Walking through a minibinder for a YdhG-like domain protein

The target was a YdhG-like domain-containing protein from Flavobacteriales, and the binder was a minibinder of 67 residues. All structures and binding outcomes described here were computed, not measured in a laboratory.

Target sequence: MNLESVIEKRGEHCAEELRFTRNLILSSHLGINESIKYGLPFFSLKRIMAYMDVQKGKPIVAFMNGTKFGELSKELDFTGRKRVGHFSLANLNEKRHEILCALIDVAIEYDLGNH

Starting binder sequence: MSIEEFIRALVRELPKEKRKIIEKALGKAGMEQKRMSPNKEELFRALVELAEGDPELLSEIRRIYRQ

The predicted pose of the binder on its target:
């Protein structure tokens, strides 16, 4: 199962946002592995660092350690979660693209650090 | 070669200090298109525009694209 089959089943209307974000994550580090777990695309380096989902028709990326990103944690939604932070992929613009890139960078730094 | 293979080759073969051009090119190409996710050619053209003034980087991008 791959990203395209997930898009077909869960959110064809969000296809462009999911494909864009997948490519952005893959561009950030050569060692990132993509896998499908629970019908969702997961991304890992040393550990699982992020996954994507469609919630109430809206695309999101979830960062497993979102509380640990310092100031960038403020860009994430932790409602109902203790550590996993959600970032909306809806209506990306240049500023939100830059924030997303920064979030991916800090998630990689966290994964590769001593924790 | 697919866009994924192109992206992986760029990450593998470009100098580490130049790799930020990839995310910038994805953003540029994605936001200029009718659809957000660019194809390989659209990514390449954005890379070429962003690499203007850096002939060594431009040469490497062109070489990788032709693989």
């Amino acid at each position: 199962m791959n990203l395209e089959s997930v898009i077909e089943k869960r959110g064809e209307h969000c296809a462009e946002e999911l494909r864009f974000t997948r490519n952005l994550i893959l561009s950030s580090h050569l060692g990132i592995n993509e896998s499908i777990k629970y019908g969702l695309p997961f991304f890992s380096l040393k550990r699982i660092m992020a996954y994507m989902d469609v919630q109430k028709g809206k695309p999101i990326v979830a960062f497993m350690n979102g509380t640990k990103f310092g100031e960038l944690s403020k860009e994430l939604d932790f409602t109902g979660r203790k550590r996993v932070g959600h970032f909306s992929l809806a209506n990306l613009n240049e500023k939100r693209h830059e924030i997303l890139c920064a979030l991916i960078d800090v998630a990689i730094e966290y994964d590769l650090g001593n924790h | 070669m697919s866009i994924e293979e192109f992206i992986r080759a760029l990450v593998r073969e470009l100098p580490k200090e130049k790799r930020k051009i990839i995310e910038k090119a994805l953003g540029k190409a994605g936001m200029e298109q009718k659809r957000m996710s660019p194809n390989k050619e659209e990514l390449f053209r954005a890379l070429v525009e962003l690499a203007e003034g850096d002939p060594e980087l431009l040469s490497e991008i062109r070489r990788i694209y032709r693989q």

In its modelled pose, the starting design laid its first two helices and the loop after them against the target. From helix 1, E4 formed a salt bridge with the target's R22, I7 sat against N23 and S27, and V11 rested on S27, H29 and L30. From helix 2, L26 covered the target's N23 and L24, M31 reached N93, E94 and H97, and E23 touched C101 but lay near D105, a residue of the same charge. In the loop, M36 nestled among the target's E16, E17, F20 and L92, while S37 hydrogen-bonded to E16.

The first candidate carried E4N, in helix 1. This variant was predicted to bind less strongly than the starting design, which stayed the running best. E4 had paired its negative charge with the target's positive R22. N4 still hydrogen-bonded to R22, but asparagine is uncharged, so the loss of the salt bridge may explain the drop.

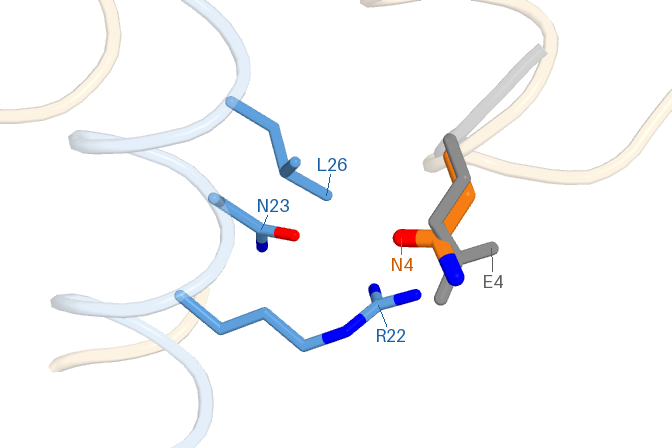
Close-up of E4N, with the old side chain in gray, the new one in orange and the target's R22, N23 and L26 in blue. Only one of the repeated predictions is pictured each time, with dashes for its possible hydrogen bonds; the description keeps to bonds found in a majority of the models.

The next candidate combined E4R and V11T, both in helix 1. In terms of binding the target, E4R/V11T presumably made the binder far inferior to the running best, so neither mutation was kept. The model no longer settled on a reliable bound arrangement, so the new contacts cannot be read. R4 would have put a positive charge where E4 had met the target's positive R22, a likely source of repulsion, but the share due to V11T is unknown.

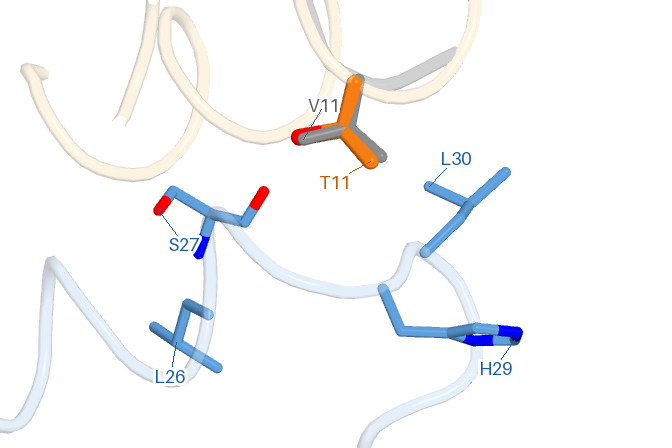
Close-up of V11T, laid onto the earlier design's pose, with the target's L26, S27, H29 and L30.

E23R came next, in the middle of helix 2. Regarding the target, this variant was predicted to be a better binder than the running best, and R23 was carried forward. E23 had sat near the target's D105 with a matching negative charge. R23 instead formed a salt bridge with D105, and its side chain hydrogen-bonded to S28 and to the backbone of C101. Its own backbone kept the hydrogen bond to H97. Swapping like charges for opposite ones probably accounts for much of the gain.

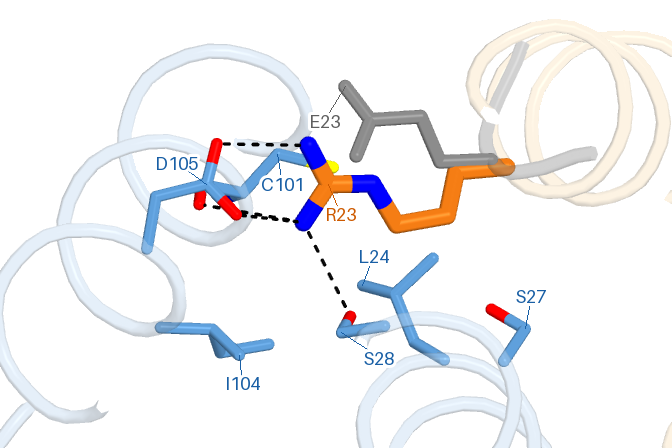
Close-up of E23R beside the target's L24, S27, S28, C101, I104 and D105.

A triple candidate followed: M31R near the end of helix 2, with M36L and P38V in the loop. Introduced into the binder, these mutations gave a predicted affinity that was improved, and all three were kept. R31 now lay against the target's E94, L36 touched E16, E17 and F20 and gained a backbone hydrogen bond to E16, and V38 rested on F20. S37 lost its own backbone hydrogen bond to E16. The positive R31 near the negative E94 looks favorable, but the three effects cannot be separated.

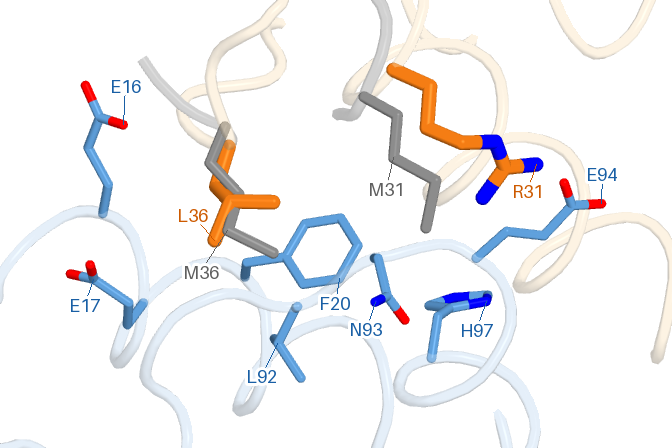
Close-up of M36L and M31R with the target's E16, E17, F20, L92, N93, E94 and H97.

Two helix 2 positions changed in the next candidate, L26R and R31A. This variant was predicted to bind much less strongly, and the running best stood. L26 had covered the target's F20, N23 and L24, and R31 had touched E94. No trustworthy pose emerged for the variant, so its contacts say little. A charged side chain is probably a poor substitute for leucine beside F20 and L24, though R31A may also have contributed.

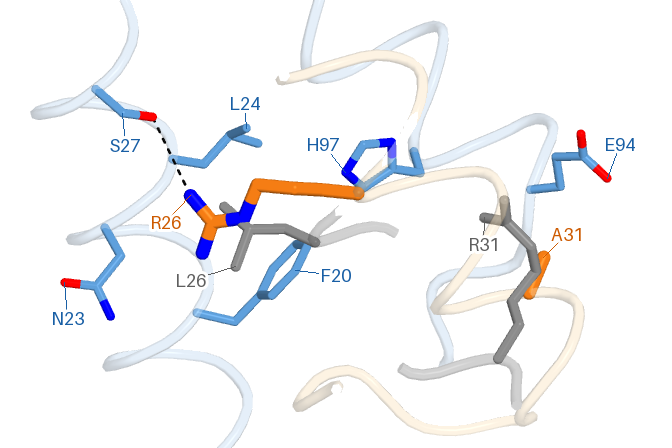
Close-up of L26R and R31A with the target's F20, N23, L24, S27, E94 and H97.

R23K then tested another positive side chain at position 23 of helix 2. In terms of binding the target, R23K presumably made the binder far inferior to the running best, and R23 stayed. K23 kept the salt bridge with the target's D105 and the hydrogen bond to S28, but lost the one to the backbone of C101, along with its own backbone's bond to H97. Lysine has fewer hydrogen-bonding groups than arginine, so charge alone was probably not enough here.

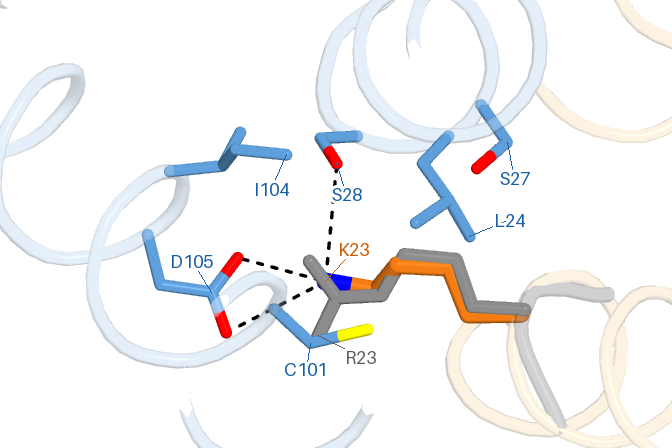
Close-up of R23K with the target's L24, S27, S28, C101, I104 and D105.

I7N altered helix 1. Regarding the target, this variant was predicted to be a worse binder than the running best, so I7 was retained. I7 had rested on the target's N23 and S27. N7 made a side-chain hydrogen bond to the backbone of N23 instead, and the binder's R8 gained one to the backbone of the target's L26. The new polar contacts apparently did not make up for the lost greasy surface.

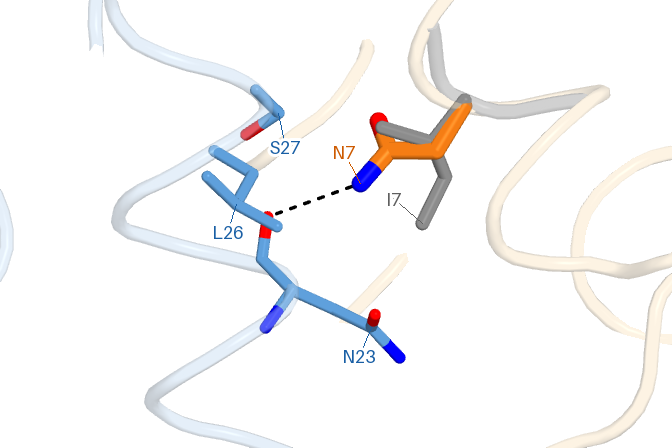
Close-up of I7N with the target's N23, L26 and S27.

L26T returned to helix 2, this time as a single mutation. Introduced into the binder, it gave a predicted affinity that was badly compromised, and L26 stayed. T26 still touched the target's F20 and L24 but no longer reached N23. Threonine is smaller and more polar than leucine, which probably left this largely greasy contact poorly filled.

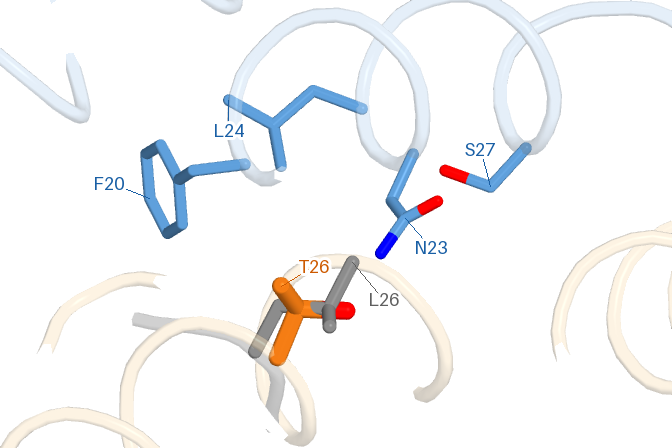
Close-up of L26T with the target's F20, N23, L24 and S27.

The following candidate joined E4L in helix 1 to L36V in the loop. It was predicted to bind much less strongly than the running best, and neither mutation was adopted. L4 still touched the target's R22 but could not form the salt bridge that E4 had made. V36 kept every listed contact of L36, with E16, E17 and F20, so the contacts point more toward the lost charge pair, without settling the matter.

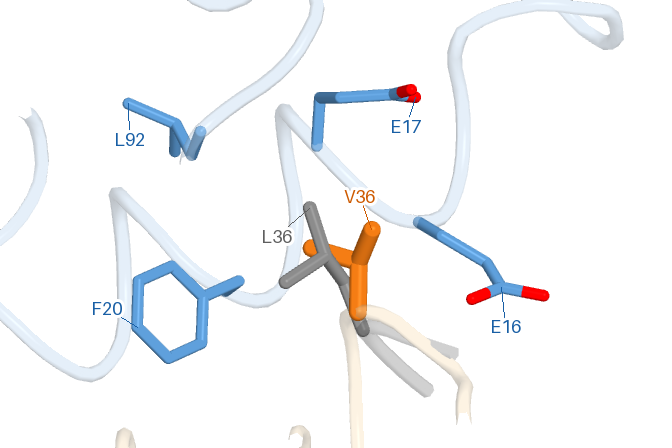
Close-up of L36V with the target's E16, E17, F20 and L92.

L26Q in helix 2 and L36A in the loop were tried together. In terms of binding the target, L26Q/L36A presumably made the binder far inferior to the running best, which was unchanged. Q26 hydrogen-bonded to the target's S27 but lost N23, while A36 lost F20 and kept E16 and E17. Both changes took away greasy surface, a plausible reason for the fall, but the pair does not show which mattered more.

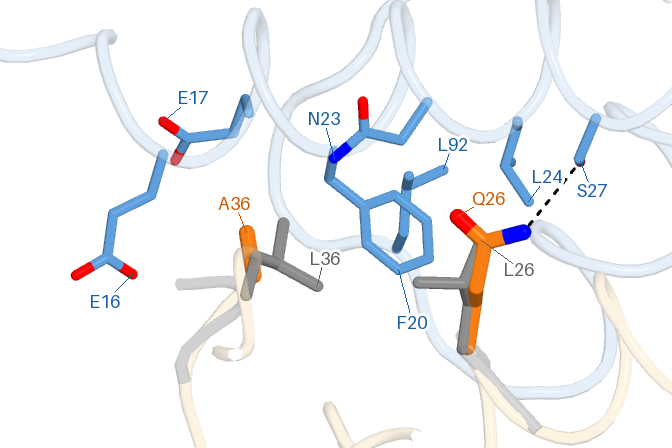
Close-up of L36A and L26Q with the target's E16, E17, F20, N23, L24, S27 and L92.

R12E in helix 1 was paired with K20P in helix 2. Regarding the target, the variant was predicted to be a worse binder than the running best, so both original residues remained. E12 sat against the target's L30, which R12 had only grazed. P20 made no steady contact, whereas K20 had come close to D105. Losing a positive charge near that negative residue may have hurt, but R12E could also be involved.

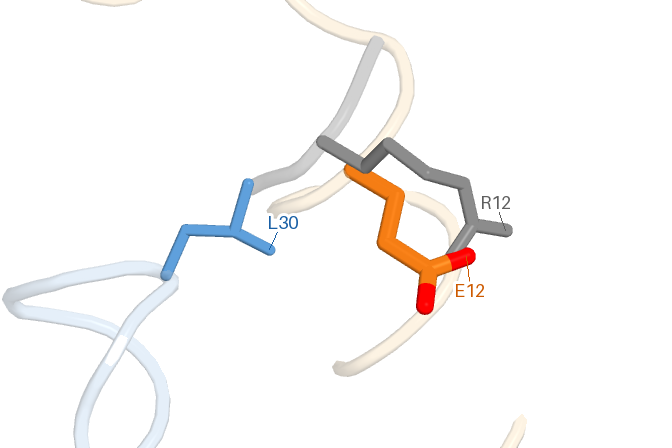
Close-up of R12E with the target's L30.

Another triple candidate carried I3H and I7N in helix 1 and R23V in helix 2. Introduced together, they gave a predicted affinity that was severely compromised, and none was kept. The bound arrangement could not be modelled with confidence. Uncharged V23 could not have kept R23's salt bridge with the target's D105, which probably contributed, alongside any cost from I7N or I3H.

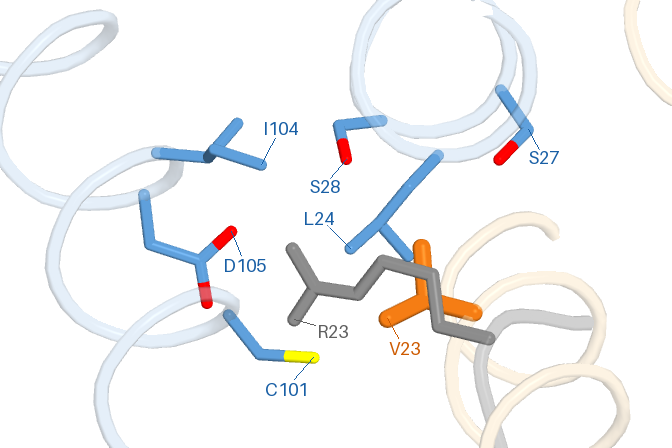
Close-up of R23V with the target's L24, S27, S28, C101, I104 and D105.

L26F and R31T in helix 2 were joined by L36Y in the loop. This variant was predicted to bind much less strongly, leaving the running best in place. F26 touched the target's F20 and N23 but not L24, and T31 met N93 rather than E94. Y36 reached L92 and hydrogen-bonded to its backbone, yet its own backbone bond to E16 was gone. The bulkier aromatic rings may have suited these spots less well than leucine, though the three effects are entangled.

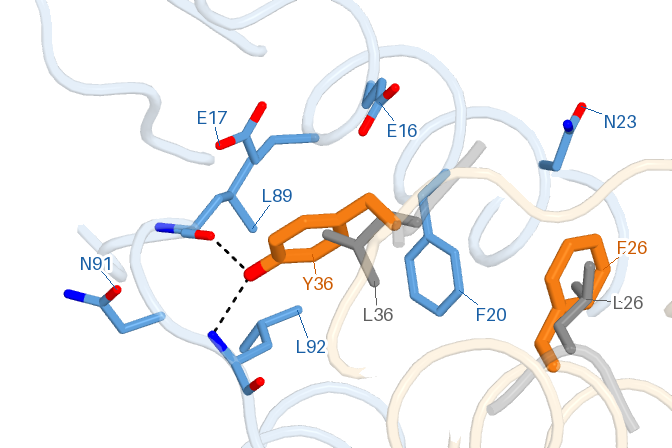
Close-up of L36Y and L26F with the target's E16, E17, F20, N23, L89, N91 and L92.

L36A was then tested alone in the loop. In terms of binding the target, it presumably made the binder far inferior to the running best, so L36 stayed. A36 still touched the target's E16, E17 and F20, but its backbone hydrogen bond to E16 was lost. Alanine is much smaller than leucine and probably covered these residues less fully.

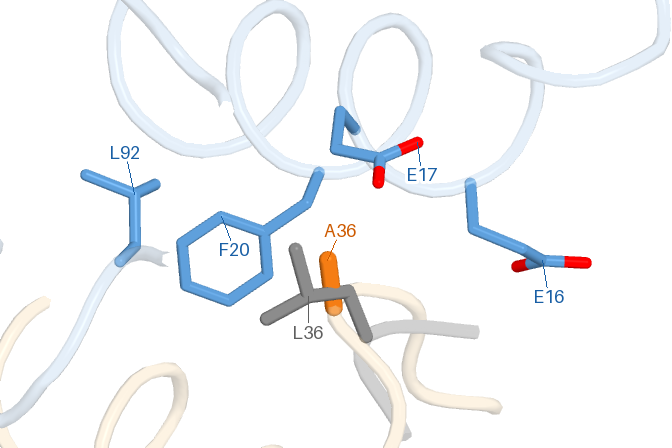
Close-up of L36A with the target's E16, E17, F20 and L92.

G30A, near the end of helix 2, came with I64V in helix 4. Regarding the target, the variant was predicted to be a better binder than the running best, and both mutations were carried forward. G30 had made no steady contact, while A30 rested on the target's F20. Position 64 touched nothing before or after, and S37 lost its hydrogen bond to E16. The small greasy addition beside F20 may have helped, but I64V was never tested separately.

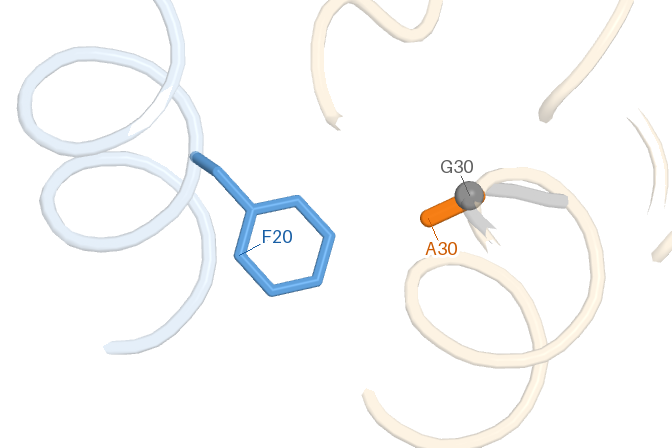
Close-up of G30A with the target's F20.

The next candidate held R8V in helix 1 with I22Q and R23I in helix 2. Introduced into the binder, they gave a predicted affinity that was severely compromised, and all three were dropped. R8 had hydrogen-bonded to the backbones of the target's L30 and I32, I22 had rested on S27, and R23 had paired with D105. The variant had no dependable pose, but neither valine nor isoleucine could replace the arginines' charge or hydrogen bonds.

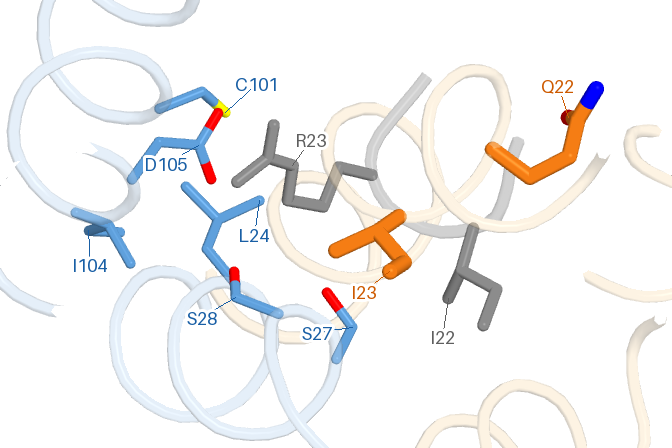
Close-up of R23I and I22Q, laid onto the earlier design's pose, with the target's L24, S27, S28, C101, I104 and D105.

I7G in helix 1 was combined with K20L in helix 2. The variant was predicted to bind less strongly than the running best, which kept I7 and K20. G7 lost the contacts with the target's N23 and S27, L20 made none, and R23 lost its backbone hydrogen bond to H97. Glycine has no side chain to cover the surface, a likely part of the cost.

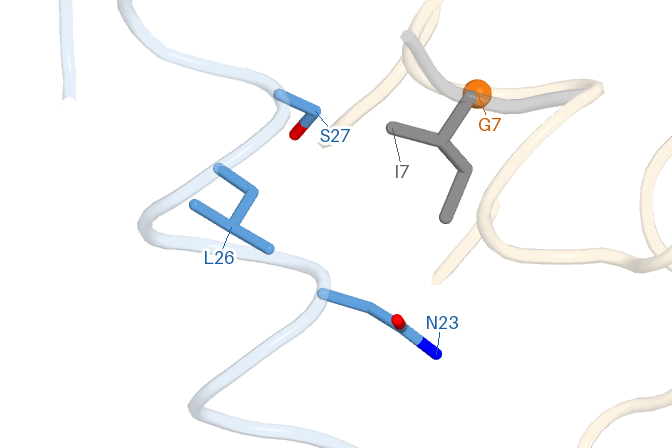
Close-up of I7G with the target's N23, L26 and S27.

L36N put a polar side chain in the loop. In terms of binding the target, it presumably made the binder inferior to the running best, and L36 was kept. N36 held its backbone hydrogen bond to the target's E16 and still touched E16 and F20, but lost E17 and L92. A polar side chain probably suits the greasy part of this site less well.

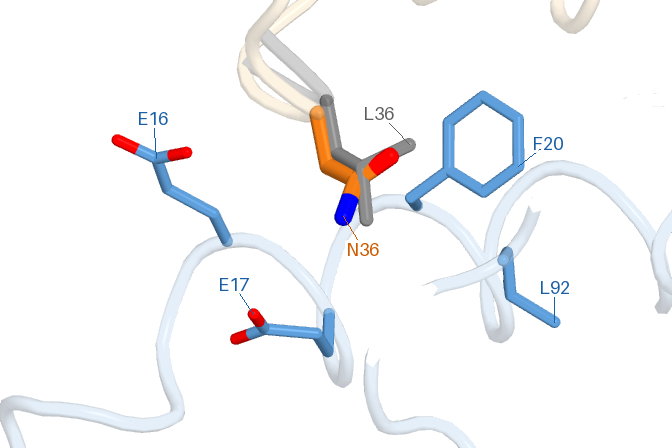
Close-up of L36N with the target's E16, E17, F20 and L92.

The best design overall was therefore the one carrying E23R, M31R, M36L, P38V, G30A and I64V, predicted to bind far better than the starting design.

Final binder sequence: MSIEEFIRALVRELPKEKRKIIRKALGKAAREQKRLSVNKEELFRALVELAEGDPELLSEIRRVYRQ

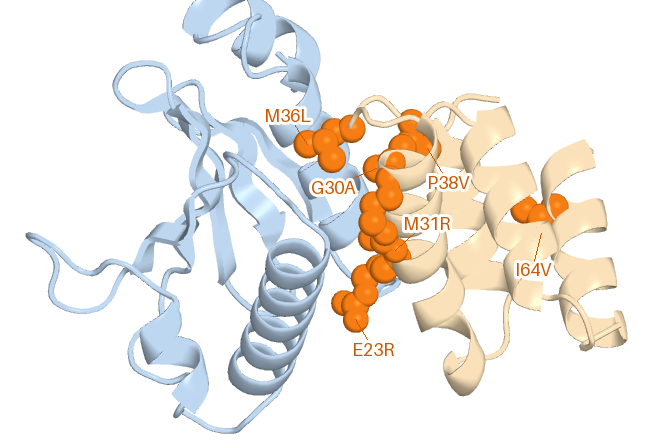
The whole final complex, with the target in pale blue, the binder in pale orange and the side chains that differ from the start as orange spheres.

Taken together, the predictions favor a binder that answers the target's charged residues with opposite charges and offers greasy surface around F20. Position 23 wants arginine: it answers the target's D105 and also hydrogen-bonds to S28 and the backbone of C101. Lysine alone fell far short, and glutamate was worse than arginine. Position 4 wants a negative charge facing R22; asparagine alone was worse, and the arginine and leucine variants also failed, though each came with a second mutation.

Position 26 favors leucine against F20, N23 and L24. Threonine alone was much worse, and arginine, glutamine and phenylalanine all failed in combinations. Position 36 also favors leucine, since alanine and asparagine each lost ground alone; valine and tyrosine were tested only alongside other changes. Position 7 favors isoleucine over asparagine, and glycine did poorly in a pair.

Other lessons are more tentative. Arginine at 31, valine at 38 and alanine at 30 arrived in successful groups, so their separate worth is unknown. Keeping R8, V11, K20 and I22 seems prudent, but their replacements were never tested alone. What to avoid is clearer: like charges facing R22 or D105, and polar or undersized side chains where leucine covers F20 and its neighbors. A new hydrogen bond did not reliably repay lost greasy contact.